# Antibody Fv designs against a Pseudomonas DUF7079 protein

The starting design is an antibody Fv that sits across loops and helices of a DUF7079 domain-containing protein from an unclassified Pseudomonas. All structures and outcomes here are computed predictions, not laboratory measurements.

Target: MIDRERLWLDIAELWLDTEQDEAALRHLAAVLRASGLSREELNAIYLFEVAPLVWPNCWSVAGVWSGFEPSWLIAQCRRNQQRGGWHRLKCRLLRWPMTYANREDWQRVMHML

Starting design: VH: EVQLVQSGAEVKKPGASVKVSCKASGYTFTSSYMYWVRQAPGQGLEWIGEIRLPILVTNFNEKFKSRATLTVDTSTSTAYLELSSLRSEDTAVYYCARGYPMRYWGQGTLVTVSS VL: DIQMTQSPSSLSASVGDRVTITCKASQNIYYYAAWFQQKPGKAPKGLIRSADALRSGVPSRFSGSGSGTDFTLTISSLQPEDFATYYCQQDAGSPWTFGQGTKVEIK

A model of the two together, with the target as the first chain:
């Protein structure tokens, strides 16, 4: 069973300078399948847990660019996991700027499940 | 096709500086990272640092921070590594690389430091 | 600095052999290990990222595994073009660091 920490780390790579070729997307799909989570739950992790934390990396002209420190990423995604309805509403309203850079890639991965 | 083409071999005396160029093609140069790595003869690989485009933020291995400078010329899609106060232990092949975490590499530039 | 220790430092093998190279990190790097292949006189070539993600264009006989501090590169059936030096690398913390290398030679 793939734990949620692996999911957070792998999904966050969509916001790094990682090449998103067919092999990369197939690998991500395999990790997501191994979790045993539904497509609905995986979309929730993407939109509500990971994207709101890391999306500034695609819009920011400053900050950390070499990668996300894994213990920090895990801790922050865990906090996002525990947030309630106002957070989820905010994420829905900001969906486009948060996911613009990789939404098409994410949709492709969802179709590979 | 991604290509990184580096400048030719250099011979330097101790105390001098060297500037290695890395010309990029086949991708969007202005929105990616450029990494620099070196390899002494018969030895392993050593990460020097990185530069982020377009804001030109750098991050260095502390070992090199006082002597290394990373720059870019966006008009020519060329990245540069300059290393000053050269010592014989700086003799190495210097590589540029891109694609997290270093998928595509230049051909390498041999820098020889000898008296 | 996070230290990456490879073993063995060299090995001799025949075409068709299964080859296993290990890499140990001095602290938890989660899944942030990469593997590279380097032939004499050539630049390194990326094989695997994120512990087990095979790079596009890399033959399926290469595989990676591990998490935390212990990582493995496996070549299931060694081919003539696979005789090279292999390096692991961590990208969990700055500076990024490499193992000392494992030379795979023809028996």
């Amino acid at each position: 069973m793939i734990d949620r920490e692996r999911l957070w780390l792998d999904i966050a790579e969509l916001w790094l300078d990682t090449e998103q070729d067919e092999a990369a997307l197939r690998h991500l799909a395999a990790v997501l399948r191994a979790s045993g989570l539904s497509r609905e739950e995986l979309n929730a992790i993407y939109l509500f847990e990971v994207a709101p934390l890391v999306w500034p990396n695609c819009w920011s002209v400053a900050g950390v660019w070499s990668g996300f420190e894994p213990s920090w990423l895990i801790a922050q995604c865990r906090r996002n996991q525990q947030r309630g309805g106002w957070h989820r509403l905010k994420c829905r309203l900001l969906r486009w700027p948060m996911t613009y850079a990789n939404r098409e890639d994410w949709q492709r991965v969802m179709h590979m499940l | 096709e991604v290509q990184l083409v580096q400048s030719g071999a250099e011979v330097k005396k101790p105390g001098a500086s060297v500037k290695v160029s890395c010309k990029a093609s086949g991708y969007t140069f202005t929105s990616s990272y450029m990494y620099w790595v070196r390899q002494a003869p018969g030895q392993g690989l050593e990460w020097i640092g990185e530069i982020r485009l377009p804001i030109l933020v750098t991050n260095f291995n502390e070992k090199f921070k006082s002597r290394a400078t990373l720059t870019v010329d966006t008009s020519t899609s060329t990245a540069y590594l300059e290393l000053s106060s050269l010592r014989s232990e700086d003799t190495a092949v210097y590589y540029c690389a891109r694609g997290y975490p270093m998928r595509y590499w230049g051909q390498g530039t041999l820098v020889t430091v000898s008296s | 600095d996070i230290q990456m220790t490879q073993s063995p430092s060299s090995l001799s093998a025949s075409v068709g052999d299964r080859v296993t190279i290990t890499c140990k990190a001095s602290q938890n790097i989660y899944y942030y290990a990469a593997w590279f292949q380097q032939k004499p006189g050539k630049a390194p070539k990326g094989l695997i990222r994120s512990a087990d993600a095979l790079r596009s264009g890399v033959p399926s006989r290469f595989s990676g595994s591990g998490s935390g501090t212990d990582f493995t590169l496996t070549i299931s059936s060694l081919q003539p073009e696979d005789f090279a030096t292999y390096y692991c690398q961590q990208d969990a913390g700055s500076p990024w660091t490499f193992g000392q290398g494992t030379k795979v030679e023809i028996k």

Binder residues are marked HC (heavy chain) or LC (light chain); unmarked residues are the target's. Numbering is sequential along each chain rather than by an antibody scheme.

The HC covers the loops. HC Arg98 pairs with Asp17 and HC Arg103 with Glu19 and Asp21, while HC Tyr100 lies along Leu16 to Thr18 and HC Tyr33 meets Asp17, Trp65 and Ser66. On the helices, LC Tyr30 and LC Tyr32 rest against Leu9 and Pro70, LC Arg49 pairs with Glu13, and LC Asp52 with Arg6. Each design is made from, and compared with, the best so far, called the parent.

Design 1. HC G99S with LC L54M is predicted to improve binding and becomes the parent. HC Ser99 only grazes Asp17 and Glu19, and LC Met54, like the leucine, brushes Ala23. Elsewhere LC Ser56 gains a hydrogen bond to Asp21, which may help, though neither swap can be credited alone.

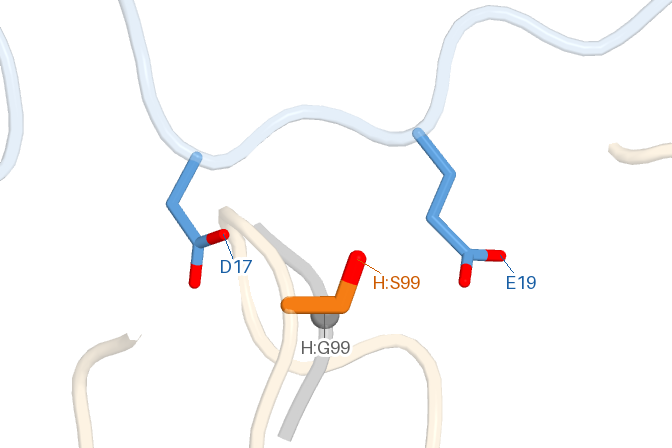
HC G99S near Asp17 and Glu19, with the old side chain in gray, the new in orange and target residues in blue. Only one of the repeated predictions is pictured each time, with dashes for its possible hydrogen bonds; some don't hold up in repeat predictions, and the text doesn't count them.

Design 2. Combining HC S31D, HC Y33F and LC A92G gives a predicted loss. HC Phe33 stays on Asp17 but gives up the tyrosine's hydrogen bond to the Trp65 backbone and its packing against Trp65 and Ser66. LC Gly92 largely loses Pro70, and HC Asp31 remains marginal. The reduced packing may outweigh new hydrogen bonds to Asp17 nearby.

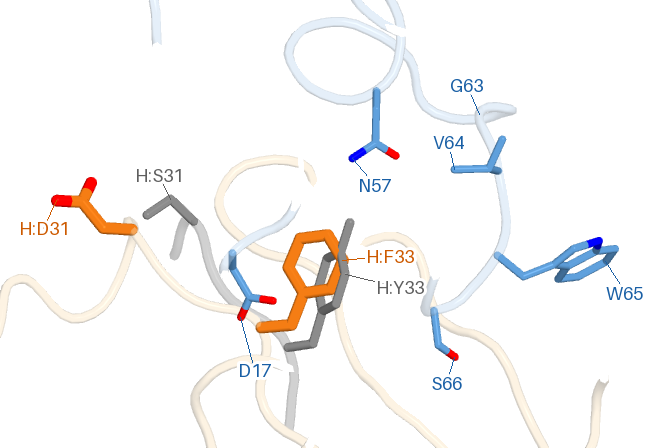
HC Y33F and HC S31D with target Asp17, Trp65 and Ser66.

Design 3. With HC S32K, HC Y33S and HC Y100F, the modelled interface deteriorates sharply. HC Lys32 forms a salt bridge with Asp17, but the small HC Ser33 hardly reaches Trp65, and HC Phe100 keeps only Ser66. Both lose their backbone hydrogen bonds to Asp17, suggesting that an added charge cannot replace a close fit around this loop.

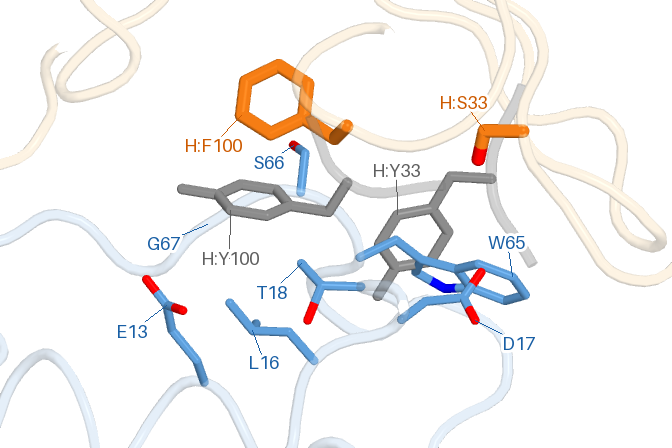
HC Y100F and HC Y33S with target Leu16, Asp17, Thr18, Trp65 and Ser66.

Design 4. HC Y104F leaves predicted binding about the same, and the parent stays. Removing the hydroxyl costs a hydrogen bond to Glu19, but the ring still lies against that residue, so the bond appears dispensable.

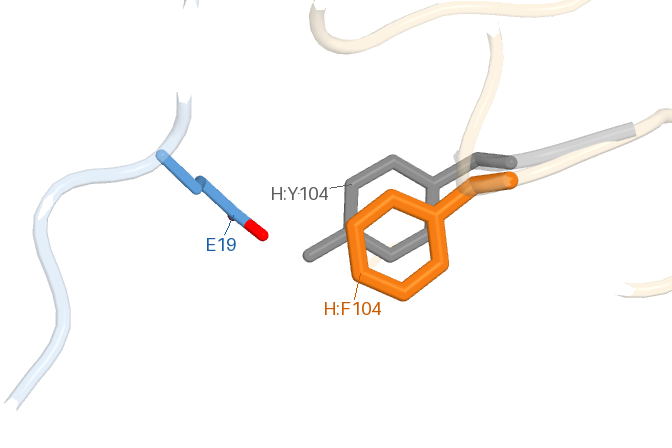
HC Y104F beside target Glu19.

Design 5. The design with HC R98K and LC Y31F is expected to be a much weaker binder. HC Lys98 loses the salt bridge to Asp17, whereas LC Phe31 extends its packing from Arg6 to Leu9 and Asp10. Lysine's shorter reach and lack of a broad guanidinium group offer the likelier explanation, although the swaps are not separated.

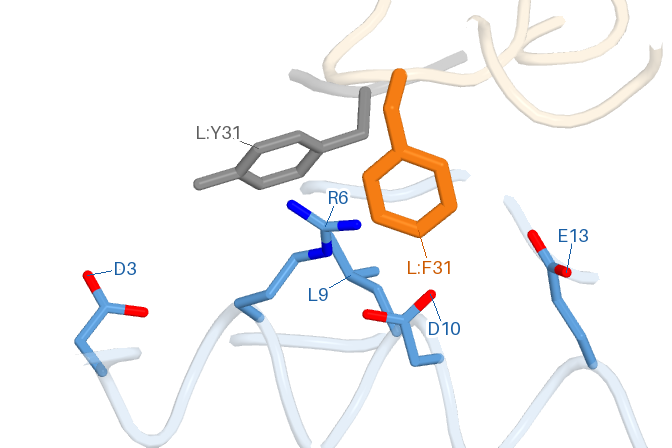
LC Y31F with target Arg6, Leu9 and Asp10.

Design 6. Predicted binding is weaker with HC S32H, HC Y33F and HC S99Q. HC His32 hydrogen-bonds to Asp17, and HC Gln99 settles against Thr18 and Glu19. However, HC Phe33 trades Trp65 and Ser66 for Val64, and packing is lost between HC Tyr104 and Glu19 and between LC Arg49 and Thr18. The new contacts may be displacing more useful ones.

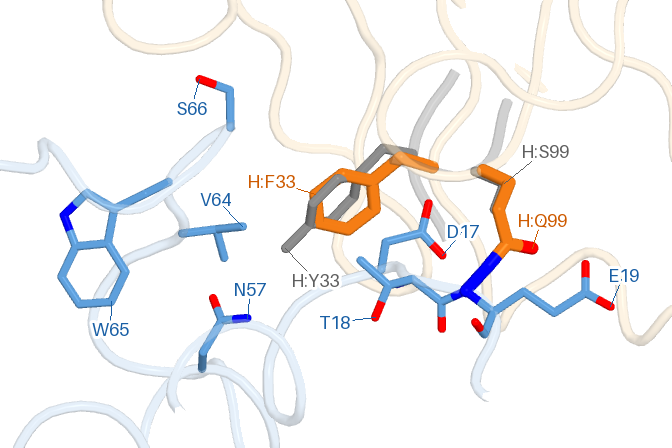
HC Y33F and HC S99Q with target Asp17 to Glu19 and Val64 to Ser66.

Design 7. HC R52F plus LC A53F brings a large predicted loss. The pose shifts: HC Phe52 meets Asn57 instead of Val64, and LC Phe53 spreads over Ala23, Ala24 and His27. HC Tyr33 and HC Tyr100 lose their backbone hydrogen bonds to Asp17, while others form at Thr18 and Glu19. Accommodating one or both rings plausibly pushes the binder out of register.

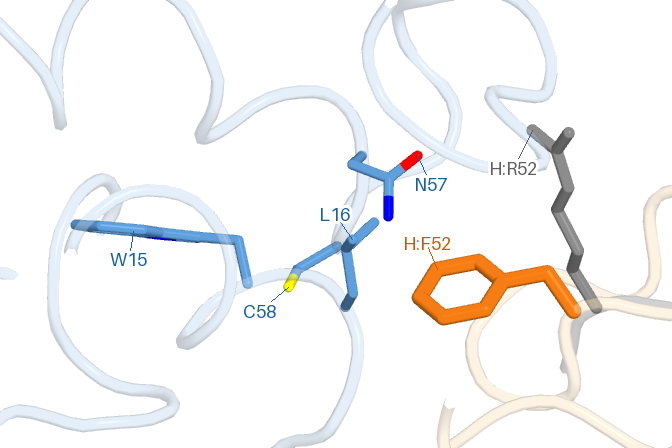
HC R52F near target Trp15, Leu16, Asn57 and Cys58, with the old binder laid onto the new pose.

Design 8. With LC Y32R, the modelled interface improves, making this the parent. The arginine gives up Leu9 but keeps Pro70 and adds a salt bridge to Glu13. It probably suits the site because its aliphatic stem can lie on the proline while its charged tip reaches the acid. Hydrogen bonds also appear from HC Ser32 and HC Tyr35 to Asp17, and from HC Ser99 to the Glu19 backbone.

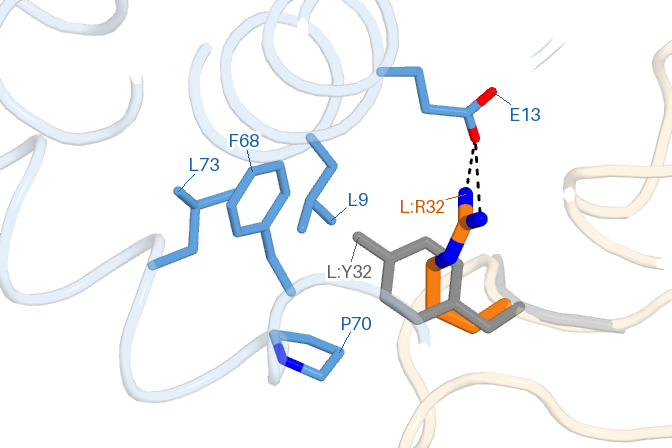
LC Y32R with target Leu9, Glu13 and Pro70.

Design 9. HC P54R makes no clear difference to predicted binding and is not kept. The proline has no lasting contact, whereas HC Arg54 pairs with Asp17, as HC Arg52 now does too. Asp17 meanwhile loses hydrogen bonds to HC Tyr33 and HC Tyr35, so it may simply be exchanging partners.

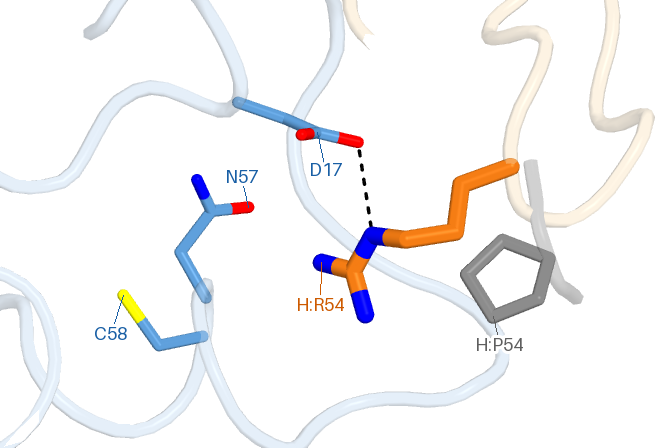
HC P54R with target Asp17, Asn57 and Cys58.

Design 10. HC Y33F with HC R52N is predicted to bind about as well as the parent, which stays. In this parent HC Tyr33 packs only against Asp17; the phenylalanine instead covers Val64, Trp65 and Ser66. HC Asn52 leaves Trp65 and bonds to the backbone of Gly63 rather than Val64. These changes may cancel.

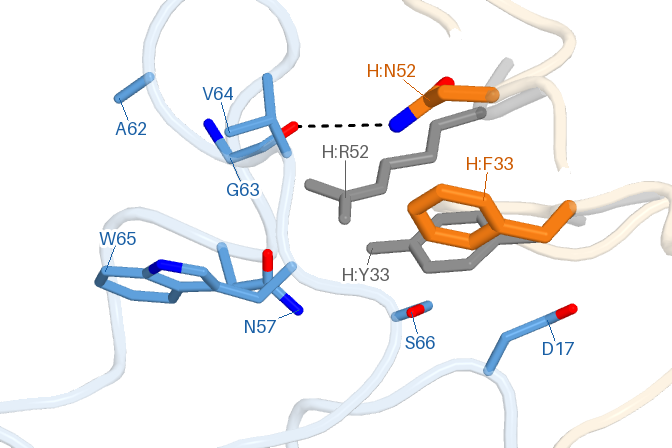
HC Y33F and HC R52N with target Asp17 and Gly63 to Ser66.

Design 11. Together, HC S31L, HC R103E and LC S56G are predicted to impair binding severely. HC Glu103 loses the salt bridges to Glu19 and Asp21, LC Gly56 loses the hydrogen bond to Asp21, and HC Leu31 only skims the target. Reversing a charge beside this acidic loop probably replaces attraction with repulsion, though its share of the loss is not isolated.

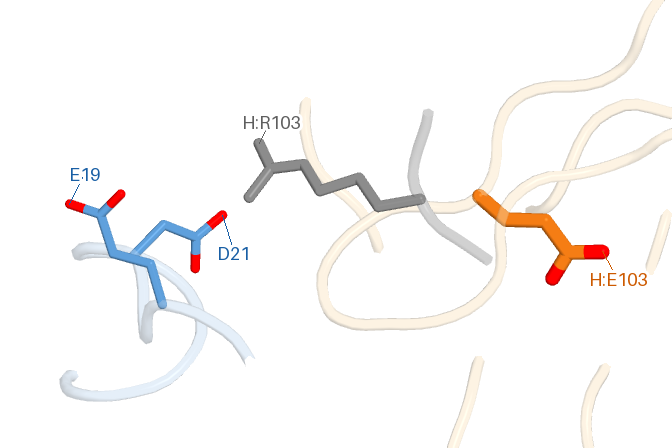
HC R103E with target Glu19 and Asp21.

Design 12. After HC T28S, predicted binding is essentially unchanged, and the swap is dropped. Neither threonine nor serine holds a consistent target contact, so the missing methyl presumably matters little.

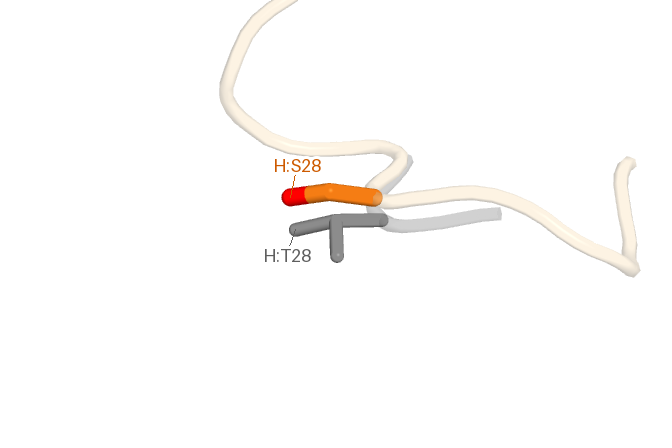
HC T28S, with no target residue close enough to be drawn.

Design 13. HC S32H, LC Y30Q and LC W96Q make predicted binding far weaker. HC His32 loses the hydrogen bond to Asp17, LC Gln30 lets go of Ser71, and LC Gln96 no longer touches Ser66. Exchanging broad rings for flexible polar side chains may loosen the fit, but no single swap can be blamed.

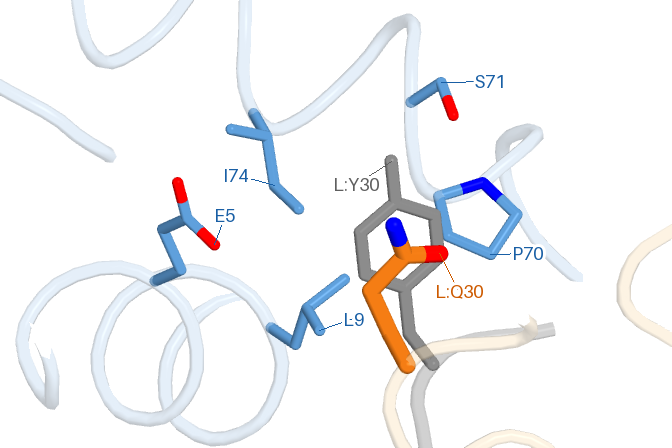
LC Y30Q with target Leu9, Pro70, Ser71 and Ile74.

Design 14. With HC I55V and LC A53G, the modelled interface holds level, and the parent is retained. HC Val55 rests on Val61, which the isoleucine only brushes, while LC Gly53 loses most of the contact with His27. One small packing change may offset the other.

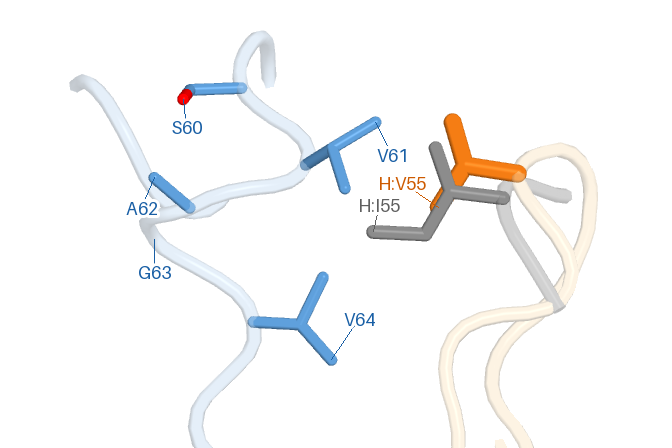
HC I55V beside target Ser60 to Val64.

Design 15. HC Y33F, HC P54R and LC S50A yield a predicted gain and are carried forward. HC Phe33 moves from Asp17 onto Trp65 and Ser66, HC Arg54 lies against Ser60, and HC Tyr35 now hydrogen-bonds to Ser66. LC Ala50 keeps its backbone bond to Arg6 but loses the serine's bond to Glu13. Fuller coverage of the Ser60 to Ser66 loop may explain the result. Both HC swaps occur in earlier designs that show no gain, so context seems to matter.

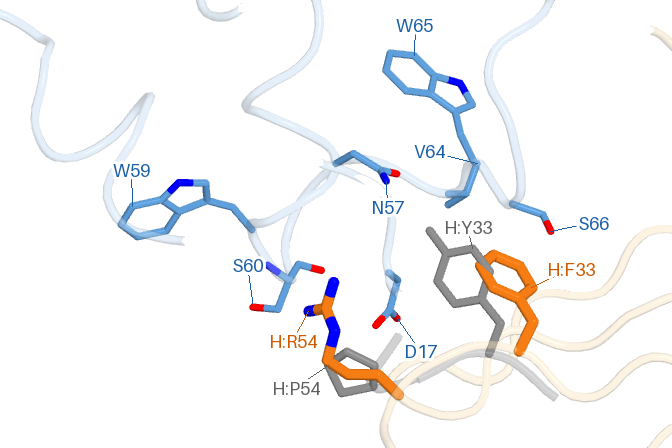
HC Y33F and HC P54R with target Asp17, Ser60, Trp65 and Ser66.

Design 16. LC Y30S with LC R32F is expected to give a far weaker binder. Its placement on the target is too uncertain to read new contacts. In the parent, LC Tyr30 covers Pro70, Ser71 and Ile74, and LC Arg32 pairs with Glu13; removing that ring and that charge together probably undermines the hold on the helices.

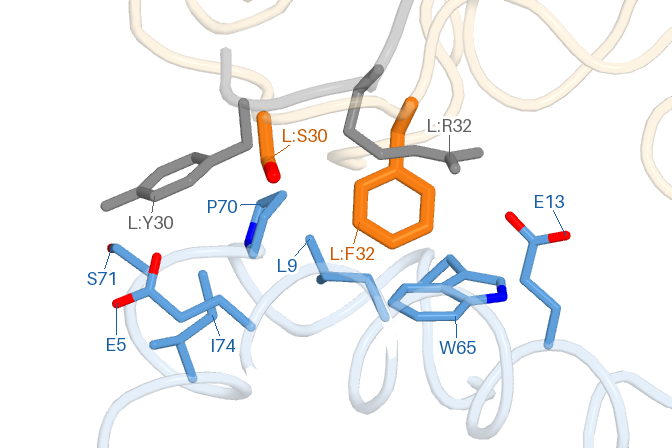
LC Y30S and LC R32F with target Glu13, Pro70, Ser71 and Ile74.

Design 15 is the best overall, with a confidently modelled interface and much stronger predicted binding than the start. It carries HC Y33F, P54R and G99S, and LC Y32R, S50A and L54M.

Final design: VH: EVQLVQSGAEVKKPGASVKVSCKASGYTFTSSFMYWVRQAPGQGLEWIGEIRLRILVTNFNEKFKSRATLTVDTSTSTAYLELSSLRSEDTAVYYCARSYPMRYWGQGTLVTVSS VL: DIQMTQSPSSLSASVGDRVTITCKASQNIYYRAAWFQQKPGKAPKGLIRAADAMRSGVPSRFSGSGSGTDFTLTISSLQPEDFATYYCQQDAGSPWTFGQGTKVEIK

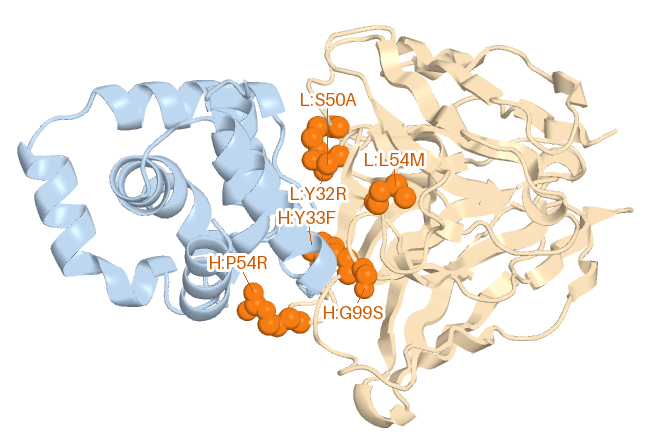
The final complex, with the target pale blue, the binder pale orange and side chains that differ from the start as orange spheres.

Against this target, the predictions favor well-placed arginines facing the acids: HC Arg103 at Glu19 and Asp21, LC Arg32 and LC Arg49 at Glu13, and HC Arg52 at Asp17. Only LC Arg32 has its benefit isolated by a single swap. HC Arg98 is worth keeping given design 5, although it is not among the final contacts. An extra salt bridge to the already crowded Asp17 is not enough by itself.

They also favor rings on the neighboring surfaces: HC Phe33 on Trp65 and Ser66, HC Tyr100 across Leu16, Thr18, Ser66 and Gly67, and LC Tyr30 on Pro70, Ser71 and Ile74. Conservative swaps are tolerated at HC positions 28 and 104. Judging from designs with combined swaps, they disfavor an acid at HC position 103, small or polar replacements for interface aromatics, and phenylalanines introduced together at HC position 52 and LC position 53.